# Nanobody variants against the core-binding domain of XerC

The surface this nanobody covers is a largely helical patch on the core-binding domain of the tyrosine recombinase XerC from Methylobacterium nodulans, with aliphatic side chains lying beside charged ones. All structures and binding changes here come from computation, not measurement.

Target sequence: PDLREAAAAWLAVLKTERRFSENTVEAYGRDLRQFLAHLARSGAAPDIPALVALKPRDLRAFMAARRAEGVSGRSLMRALAALRSFARHLD

Starting nanobody: QVQLVESGGALVQPGGSLRLSCAASGFTLSNYIMRWYRQAPGKEREWVATILGRRGIIAYEDSVKGRFTISRDDARNTVYLQMNSLKPEDTAVYYCAKSTLTGALFGEGGSWGQGTQVTVSS

Folding the sequences together gives this model.
């Protein structure tokens, strides 16, 4: 399955099976899209093998970039929660 | 319970080859992300290779691409690391891990074997 399909399935699970609020599901989707956009800045759009190859420093680079863009600490913590949730879904 | 047992580590000369094995018990290996890591003396443990899912999607750290090959034998519940064109820089204890994407990104969880020593020197 490609990454777009996996993301859609993840969000559907959050909404229907985990019964997250619409606002939380939307926010998590935006957080994932921001992360994927960050990864795409250095090359082609990421796929699942590219995610499997990531290291903690890649996550730290994303967080630093978002902080430099003025993203609040609360929003950064939510982004981390969203990314952890998506990673667990793929796991 | 989950057990991972690495084997096949040895002393080899530069340019040599080794095949490492990681026998898994307590879980079906093909249902998980399986990874090889290595740790050289005085350094942090680093990711080497990953095999993902039943289709065997594979990824490698840049410094080992073209030299190392990860594979698995589902019938034996074993993952392998074929290492060719070995360099002194490959000297390390190699660990097999039942891993997760969360573990790779966040440094969390996962099960490890005891490791197998690979030494590359003339």

Numbering is sequential along each chain, without an antibody scheme. Initially, the binder's R35, W47, T50 and I57 meet the target around P49, V52 and A53, while CDR3 covers target L54, L59 and the stretch from L83 to D91. Each candidate is built on, and compared with, the current lead, which at first is the starting design.

1. The first replacement is F to D at position 106, in CDR3, where the ring lies against target L59, L83 and R84. Predicted affinity decreases. The model finds no reliable binding arrangement, probably because a small carboxylate is a poor partner for leucines.

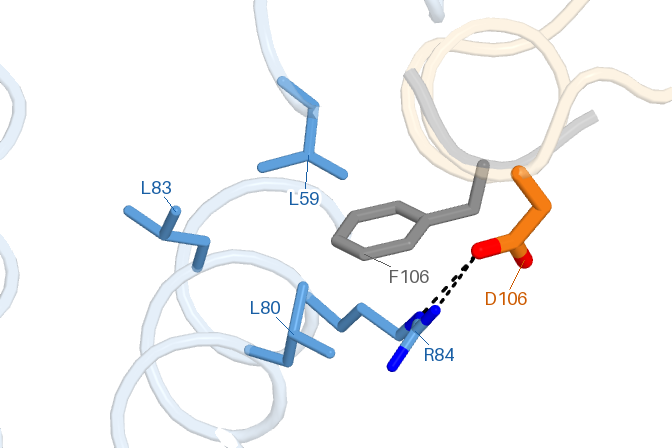
F to D at position 106 beside target L59, L80, L83 and R84, with the old side chain gray, the new orange and the target blue. Throughout, dashed lines are the polar contacts of just the one model drawn; a bond that most other predictions lack is treated as absent in the text.

2. This candidate combines R to N at position 35 (CDR1), I to L at position 57 (CDR2) and F to Y at position 106. R35 hydrogen-bonds to the target's V52 backbone, I57 touches target P49, and F106 covers the leucine patch. The predicted effect is negative. With no dependable pose, the blame cannot be apportioned.

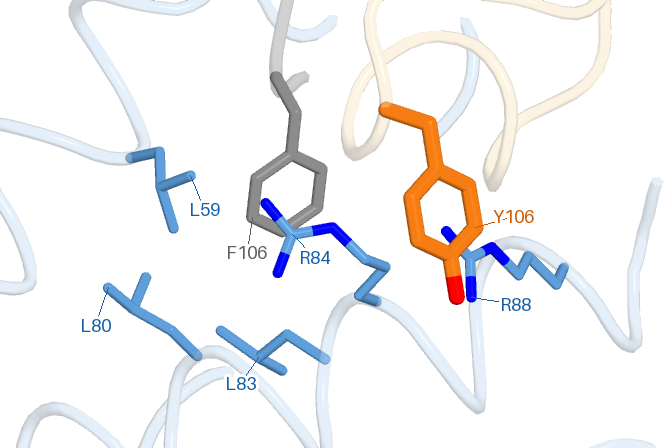
F to Y at position 106, overlaid on the earlier pose, near target L59, L83 and R84.

3. Next comes F to V at position 106, exchanging the ring on target L59, L83 and R84 for a branched hydrophobe. The candidate is less likely to bind, by the model. Its placement is uncertain; valine may be too short to span the patch.

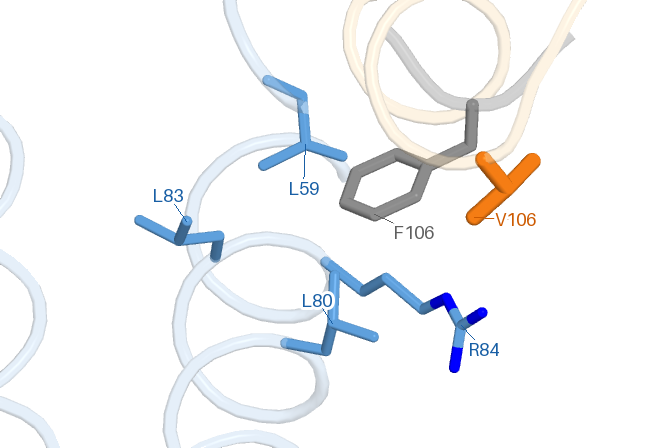
F to V at position 106, with target L59, L80, L83 and R84.

4. R to Q at position 35 changes only the side chain bonded to the target's V52 backbone. Predicted affinity decreases, and no convincing complex emerges. Glutamine can donate hydrogen bonds but perhaps lacks the necessary reach.

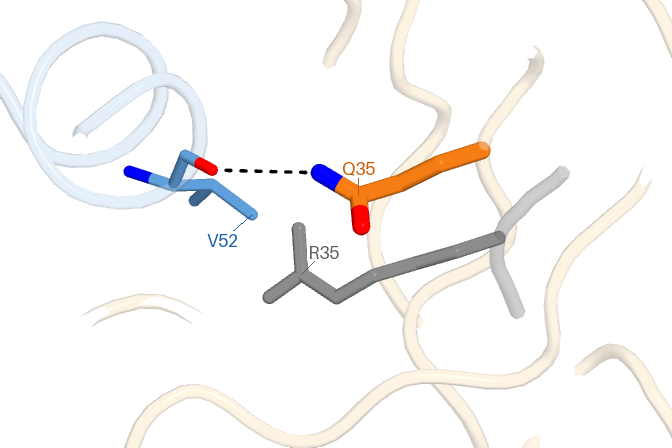
R to Q at position 35, beside target V52.

5. L to M at position 52, in CDR2, accompanies F to W at position 106. L52 only grazes target V52, while F106 rests on target L59, L83 and R84. The predicted effect is positive, and this becomes the current lead. M52 settles against target V52, W106 keeps the ring's partners, and binder R55 now hydrogen-bonds to the backbone of target H89 and L90. Fuller packing may help, though neither replacement can be credited alone.

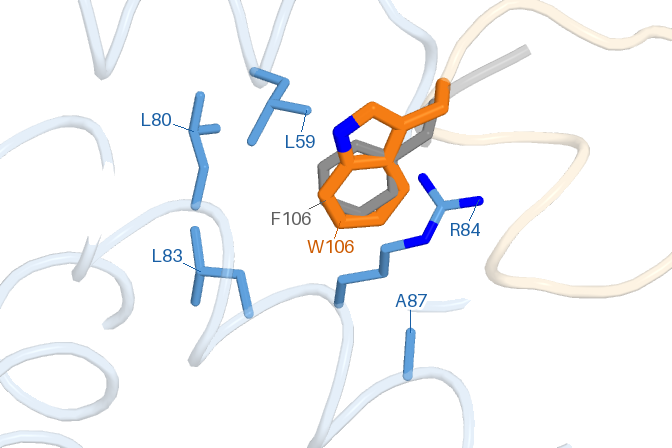
F to W at position 106, among target L59, L83, R84 and A87.

6. L to K at position 101 alters a CDR3 residue that touches target A87 and L90 and bonds through its backbone to D91. Predicted affinity decreases. The binder shifts, K101 finds no lasting partner, and R35 loses its bond to target V52. This nonpolar site seems unable to accommodate a charge.

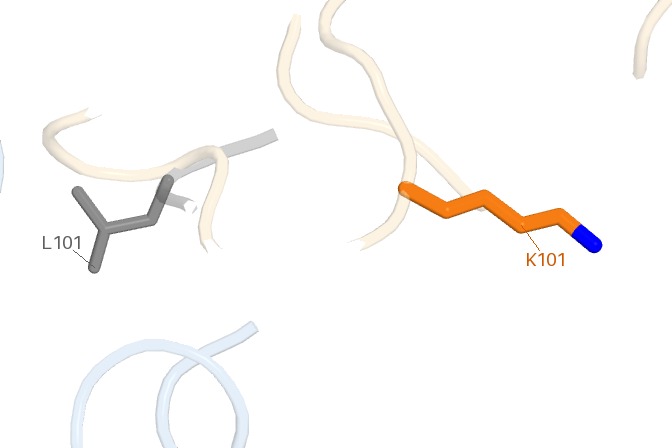
L to K at position 101, with the old binder superimposed on the new pose.

7. L to I at position 105 moves the branch point of a CDR3 side chain resting on target L54. Predicted affinity is essentially unchanged, so the current lead stays. I105 reaches target L59 as well as L54, and either isomer appears adequate.

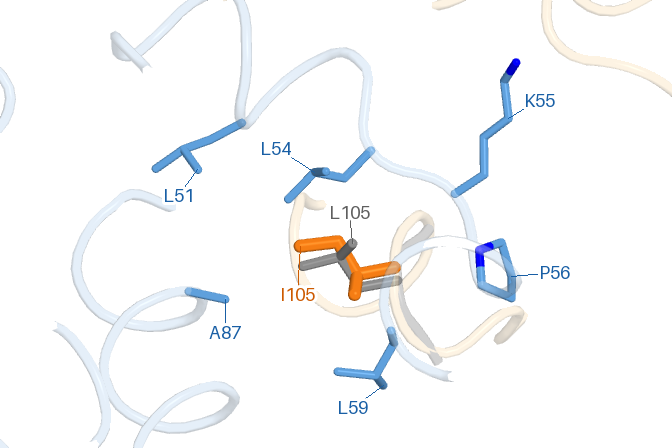
L to I at position 105, near target L51, L54 and L59.

8. Here M to F at position 52 joins T to A at position 102 and W to F at position 106. M52 touches target V52, and W106 the leucine patch; T102, in CDR3, contacts target A87 and R88 and hydrogen-bonds to D91. The combination is less likely to bind, by the model. Both new rings find packing partners, but A102 keeps only its backbone bond, and binder R55 releases target H89 and L90. Those losses may outweigh the packing.

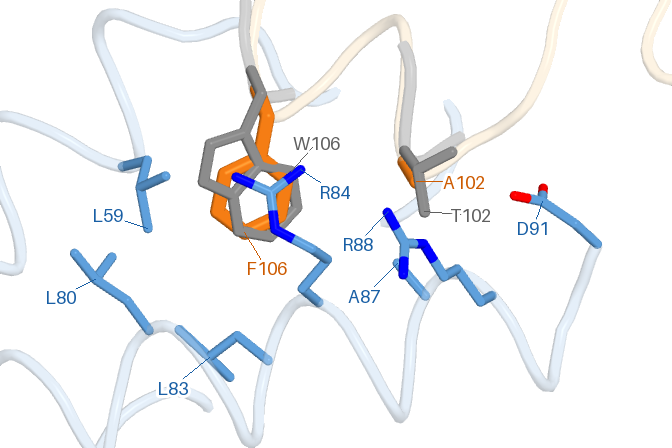
W to F at position 106 and T to A at position 102, with target L59, L83, R84 and D91.

9. The replacements are I to K at position 33 (CDR1), A to Y at position 59 (CDR2) and L to E at position 105. On the target, I33 brushes D91, A59 meets P49 and L105 covers L54. The predicted effect is strongly negative, with no trustworthy pose. A charge against leucine or crowding by tyrosine could be responsible, but nothing is isolated.

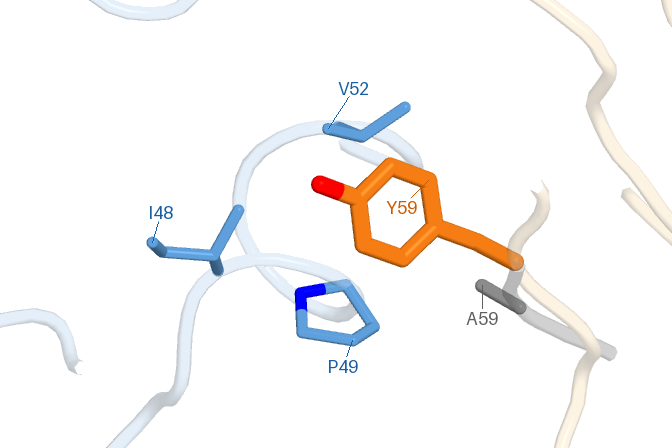
A to Y at position 59, beside target I48, P49 and V52.

10. T to A at position 102 now comes alone, trimming the side chain that meets target A87, R88 and D91. The predicted effect is neutral, and the replacement is not kept. The backbone bond to D91 survives and W106 gains target L80, so threonine's hydroxyl looks dispensable in this background.

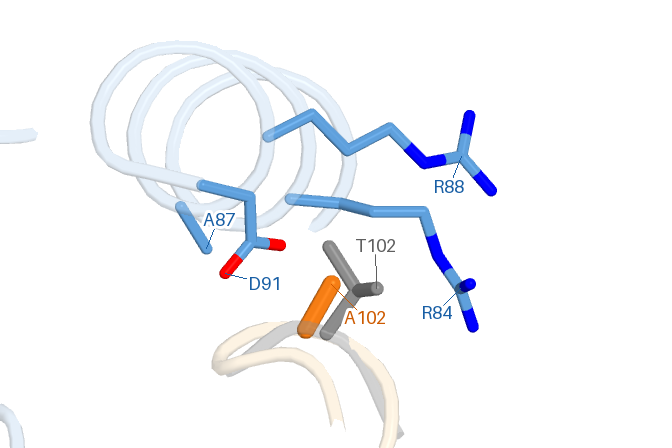
T to A at position 102, with target R84, A87, R88 and D91.

11. M to W at position 52 enlarges the residue lying on target V52. Predicted affinity increases, making this the current lead. W52 spans target V52, L90 and D91, and the broad indole probably helps by bridging these separate stretches of chain. Nearby, L101 gains target L51, although W47 leaves target A53.

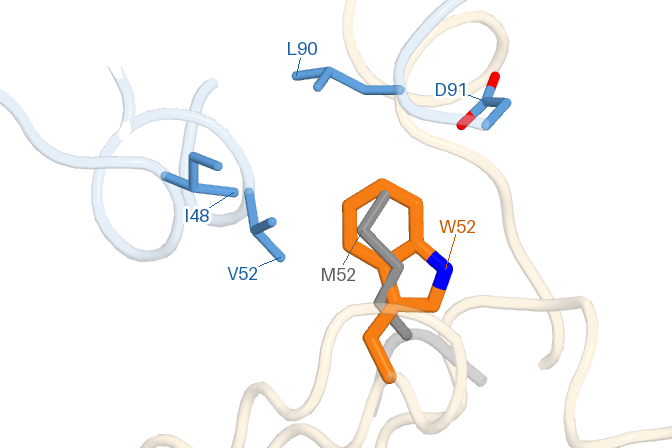
M to W at position 52, among target I48, V52, L90 and D91.

12. L to W at position 101 enlarges a residue nestled among target L51, A87 and L90. By the model, this candidate is far less likely to bind. It cannot be placed reliably, which suggests that the indole is too bulky for the space leucine occupies.

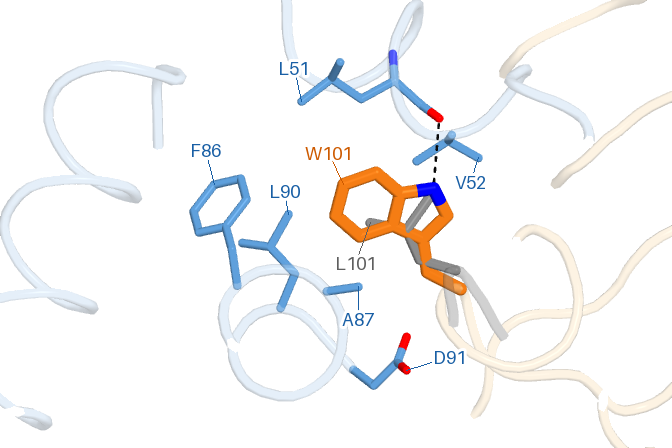
W replacing L at position 101, near target L51, F86, A87 and L90.

13. W to F at position 106 puts the smaller ring back where tryptophan touches target L59, L80, L83 and R84. The predicted effect is positive, and the current lead takes this replacement. F106 retains all but L80, while L105 gains target L59. Phenylalanine may let the loop settle better, at least with W52 present.

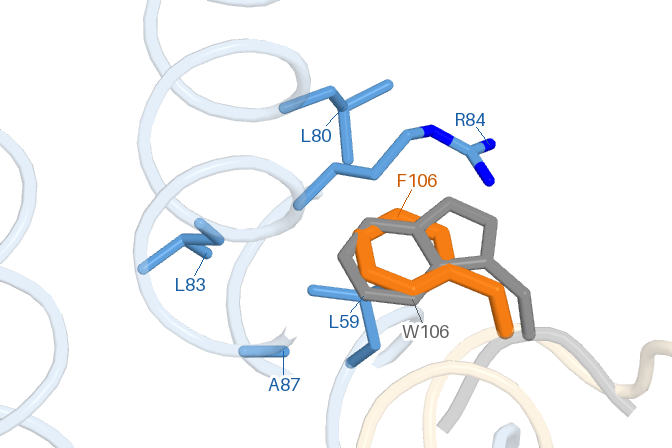
W to F at position 106, against target L59, L80, L83 and R84.

14. R to K at position 55, in CDR2, is paired with L to R at position 101. R55 touches target L90 and bonds to its backbone; L101 sits among target L51, A87 and L90. Predicted affinity decreases sharply, and the pose is unresolved. A charge at 101 is again a plausible cause, though K55 may contribute.

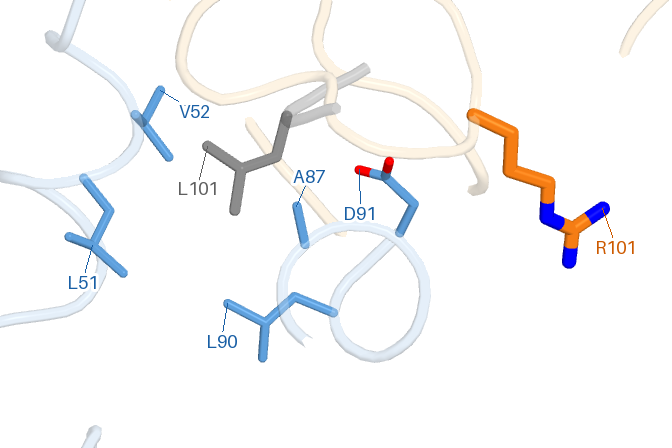
L to R at position 101, overlaid on the earlier pose, near target L51, A87 and L90.

15. T to A at position 102 is tried in the present background, where threonine touches target R88 and hydrogen-bonds to its backbone and to D91. The predicted effect is negative. A102 touches target A87 and keeps its backbone bond to D91. The lost bond to R88, which threonine was not making before candidate 10, may explain the different result.

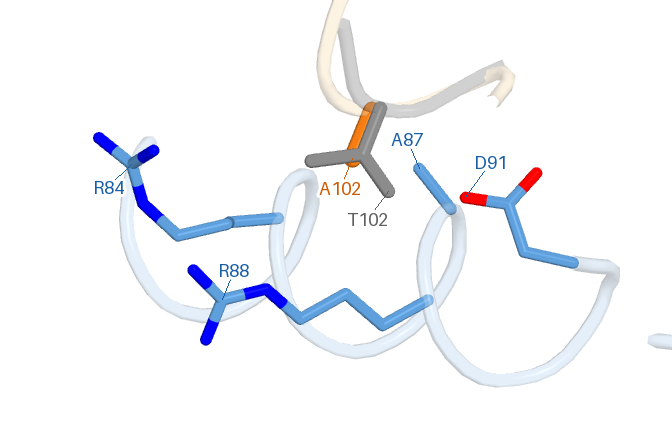
T to A at position 102, beside target A87, R88 and D91.

16. I to L at position 33 comes with T to A at position 102 and L to I at position 105. On the target, I33 touches V52, T102 engages R88 and D91, and L105 covers L54 and L59. Predicted affinity increases, and all three pass into the current lead. L33 has no persistent contact, A102 meets target A87, and I105 keeps target L54. Binder R35 gains a bond to the target's L54 backbone and W47 meets target A53 and K55, while binder R54 loses its bonds to target L90 and D91. The benefit may lie in this redistribution; the replaced residues' own contacts do not explain it.

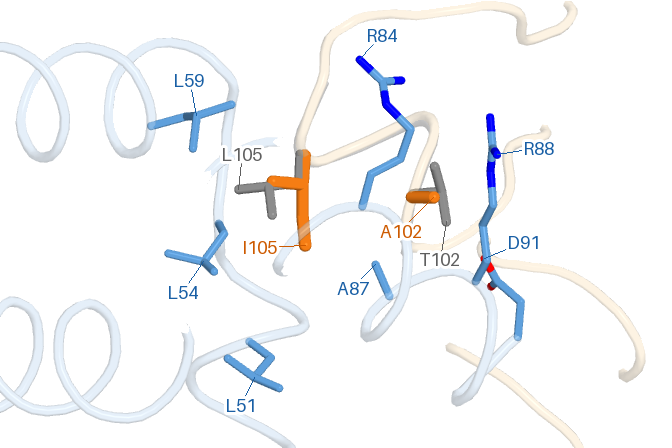
T to A at position 102 and L to I at position 105, with target L54, L59, A87 and D91.

17. T to V at position 50, in CDR2, accompanies L to V at position 101. T50 lies against target V52, and L101 against target A87 and L90. The model makes this candidate less likely to bind. V50 only skims V52, and although V101 keeps leucine's partners, R35 loses its bond to target L54. Either replacement might loosen the fit, despite a new salt bridge from binder E61 to target K55.

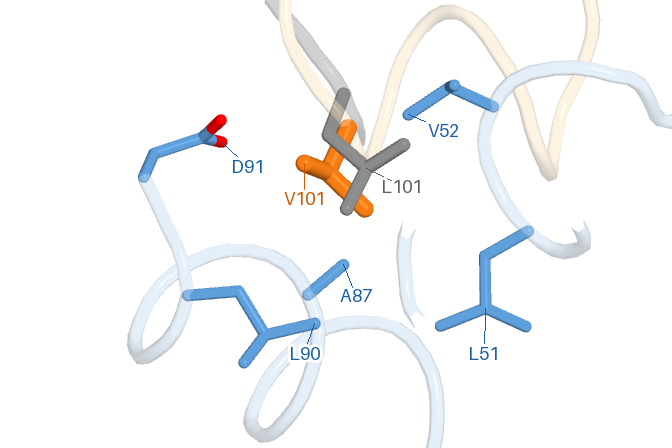
L to V at position 101, near target L51, A87, L90 and D91.

The best design overall is candidate 16, with a confidently modelled interface and predicted affinity far above the starting design's. It differs from the start in carrying L33, W52, A102 and I105.

Final sequence: QVQLVESGGALVQPGGSLRLSCAASGFTLSNYLMRWYRQAPGKEREWVATIWGRRGIIAYEDSVKGRFTISRDDARNTVYLQMNSLKPEDTAVYYCAKSTLAGAIFGEGGSWGQGTQVTVSS

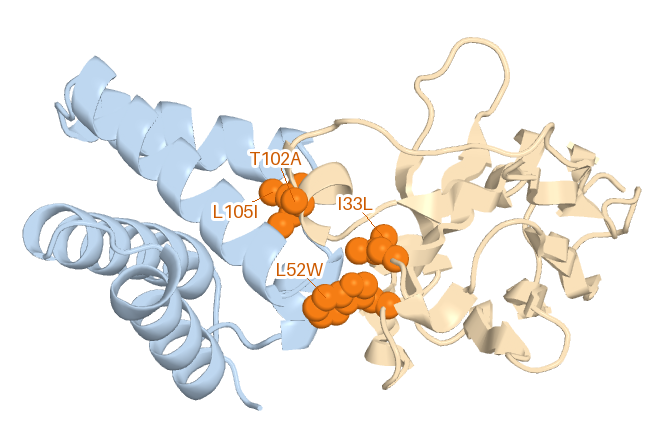
The whole final complex, with the target pale blue, the binder pale orange and side chains that differ from the start as orange spheres.

For this target, the predictions favor closely fitted hydrophobic side chains supported by polar anchors. At binder position 52 they prefer tryptophan, bridging target I48, V52 and L90. Alongside it, phenylalanine at 106 suits target L59, L80, L83 and R84 better than tryptophan does. Position 101 favors leucine against target A87 and L90, and 105 accepts leucine or isoleucine over target L54. The modelled anchors are R35 to the backbone of target V52 and L54, the binder backbone at 101 and 102 to target D91, and the salt bridge from E108, which is never varied, to target R84.

Position 102 depends on context: alanine alone is neutral or unfavorable, yet belongs to the best design together with L33 and I105. The predictions argue against a positive charge or a bulky ring at 101, aspartate or valine at 106, and a shorter amide in place of R35.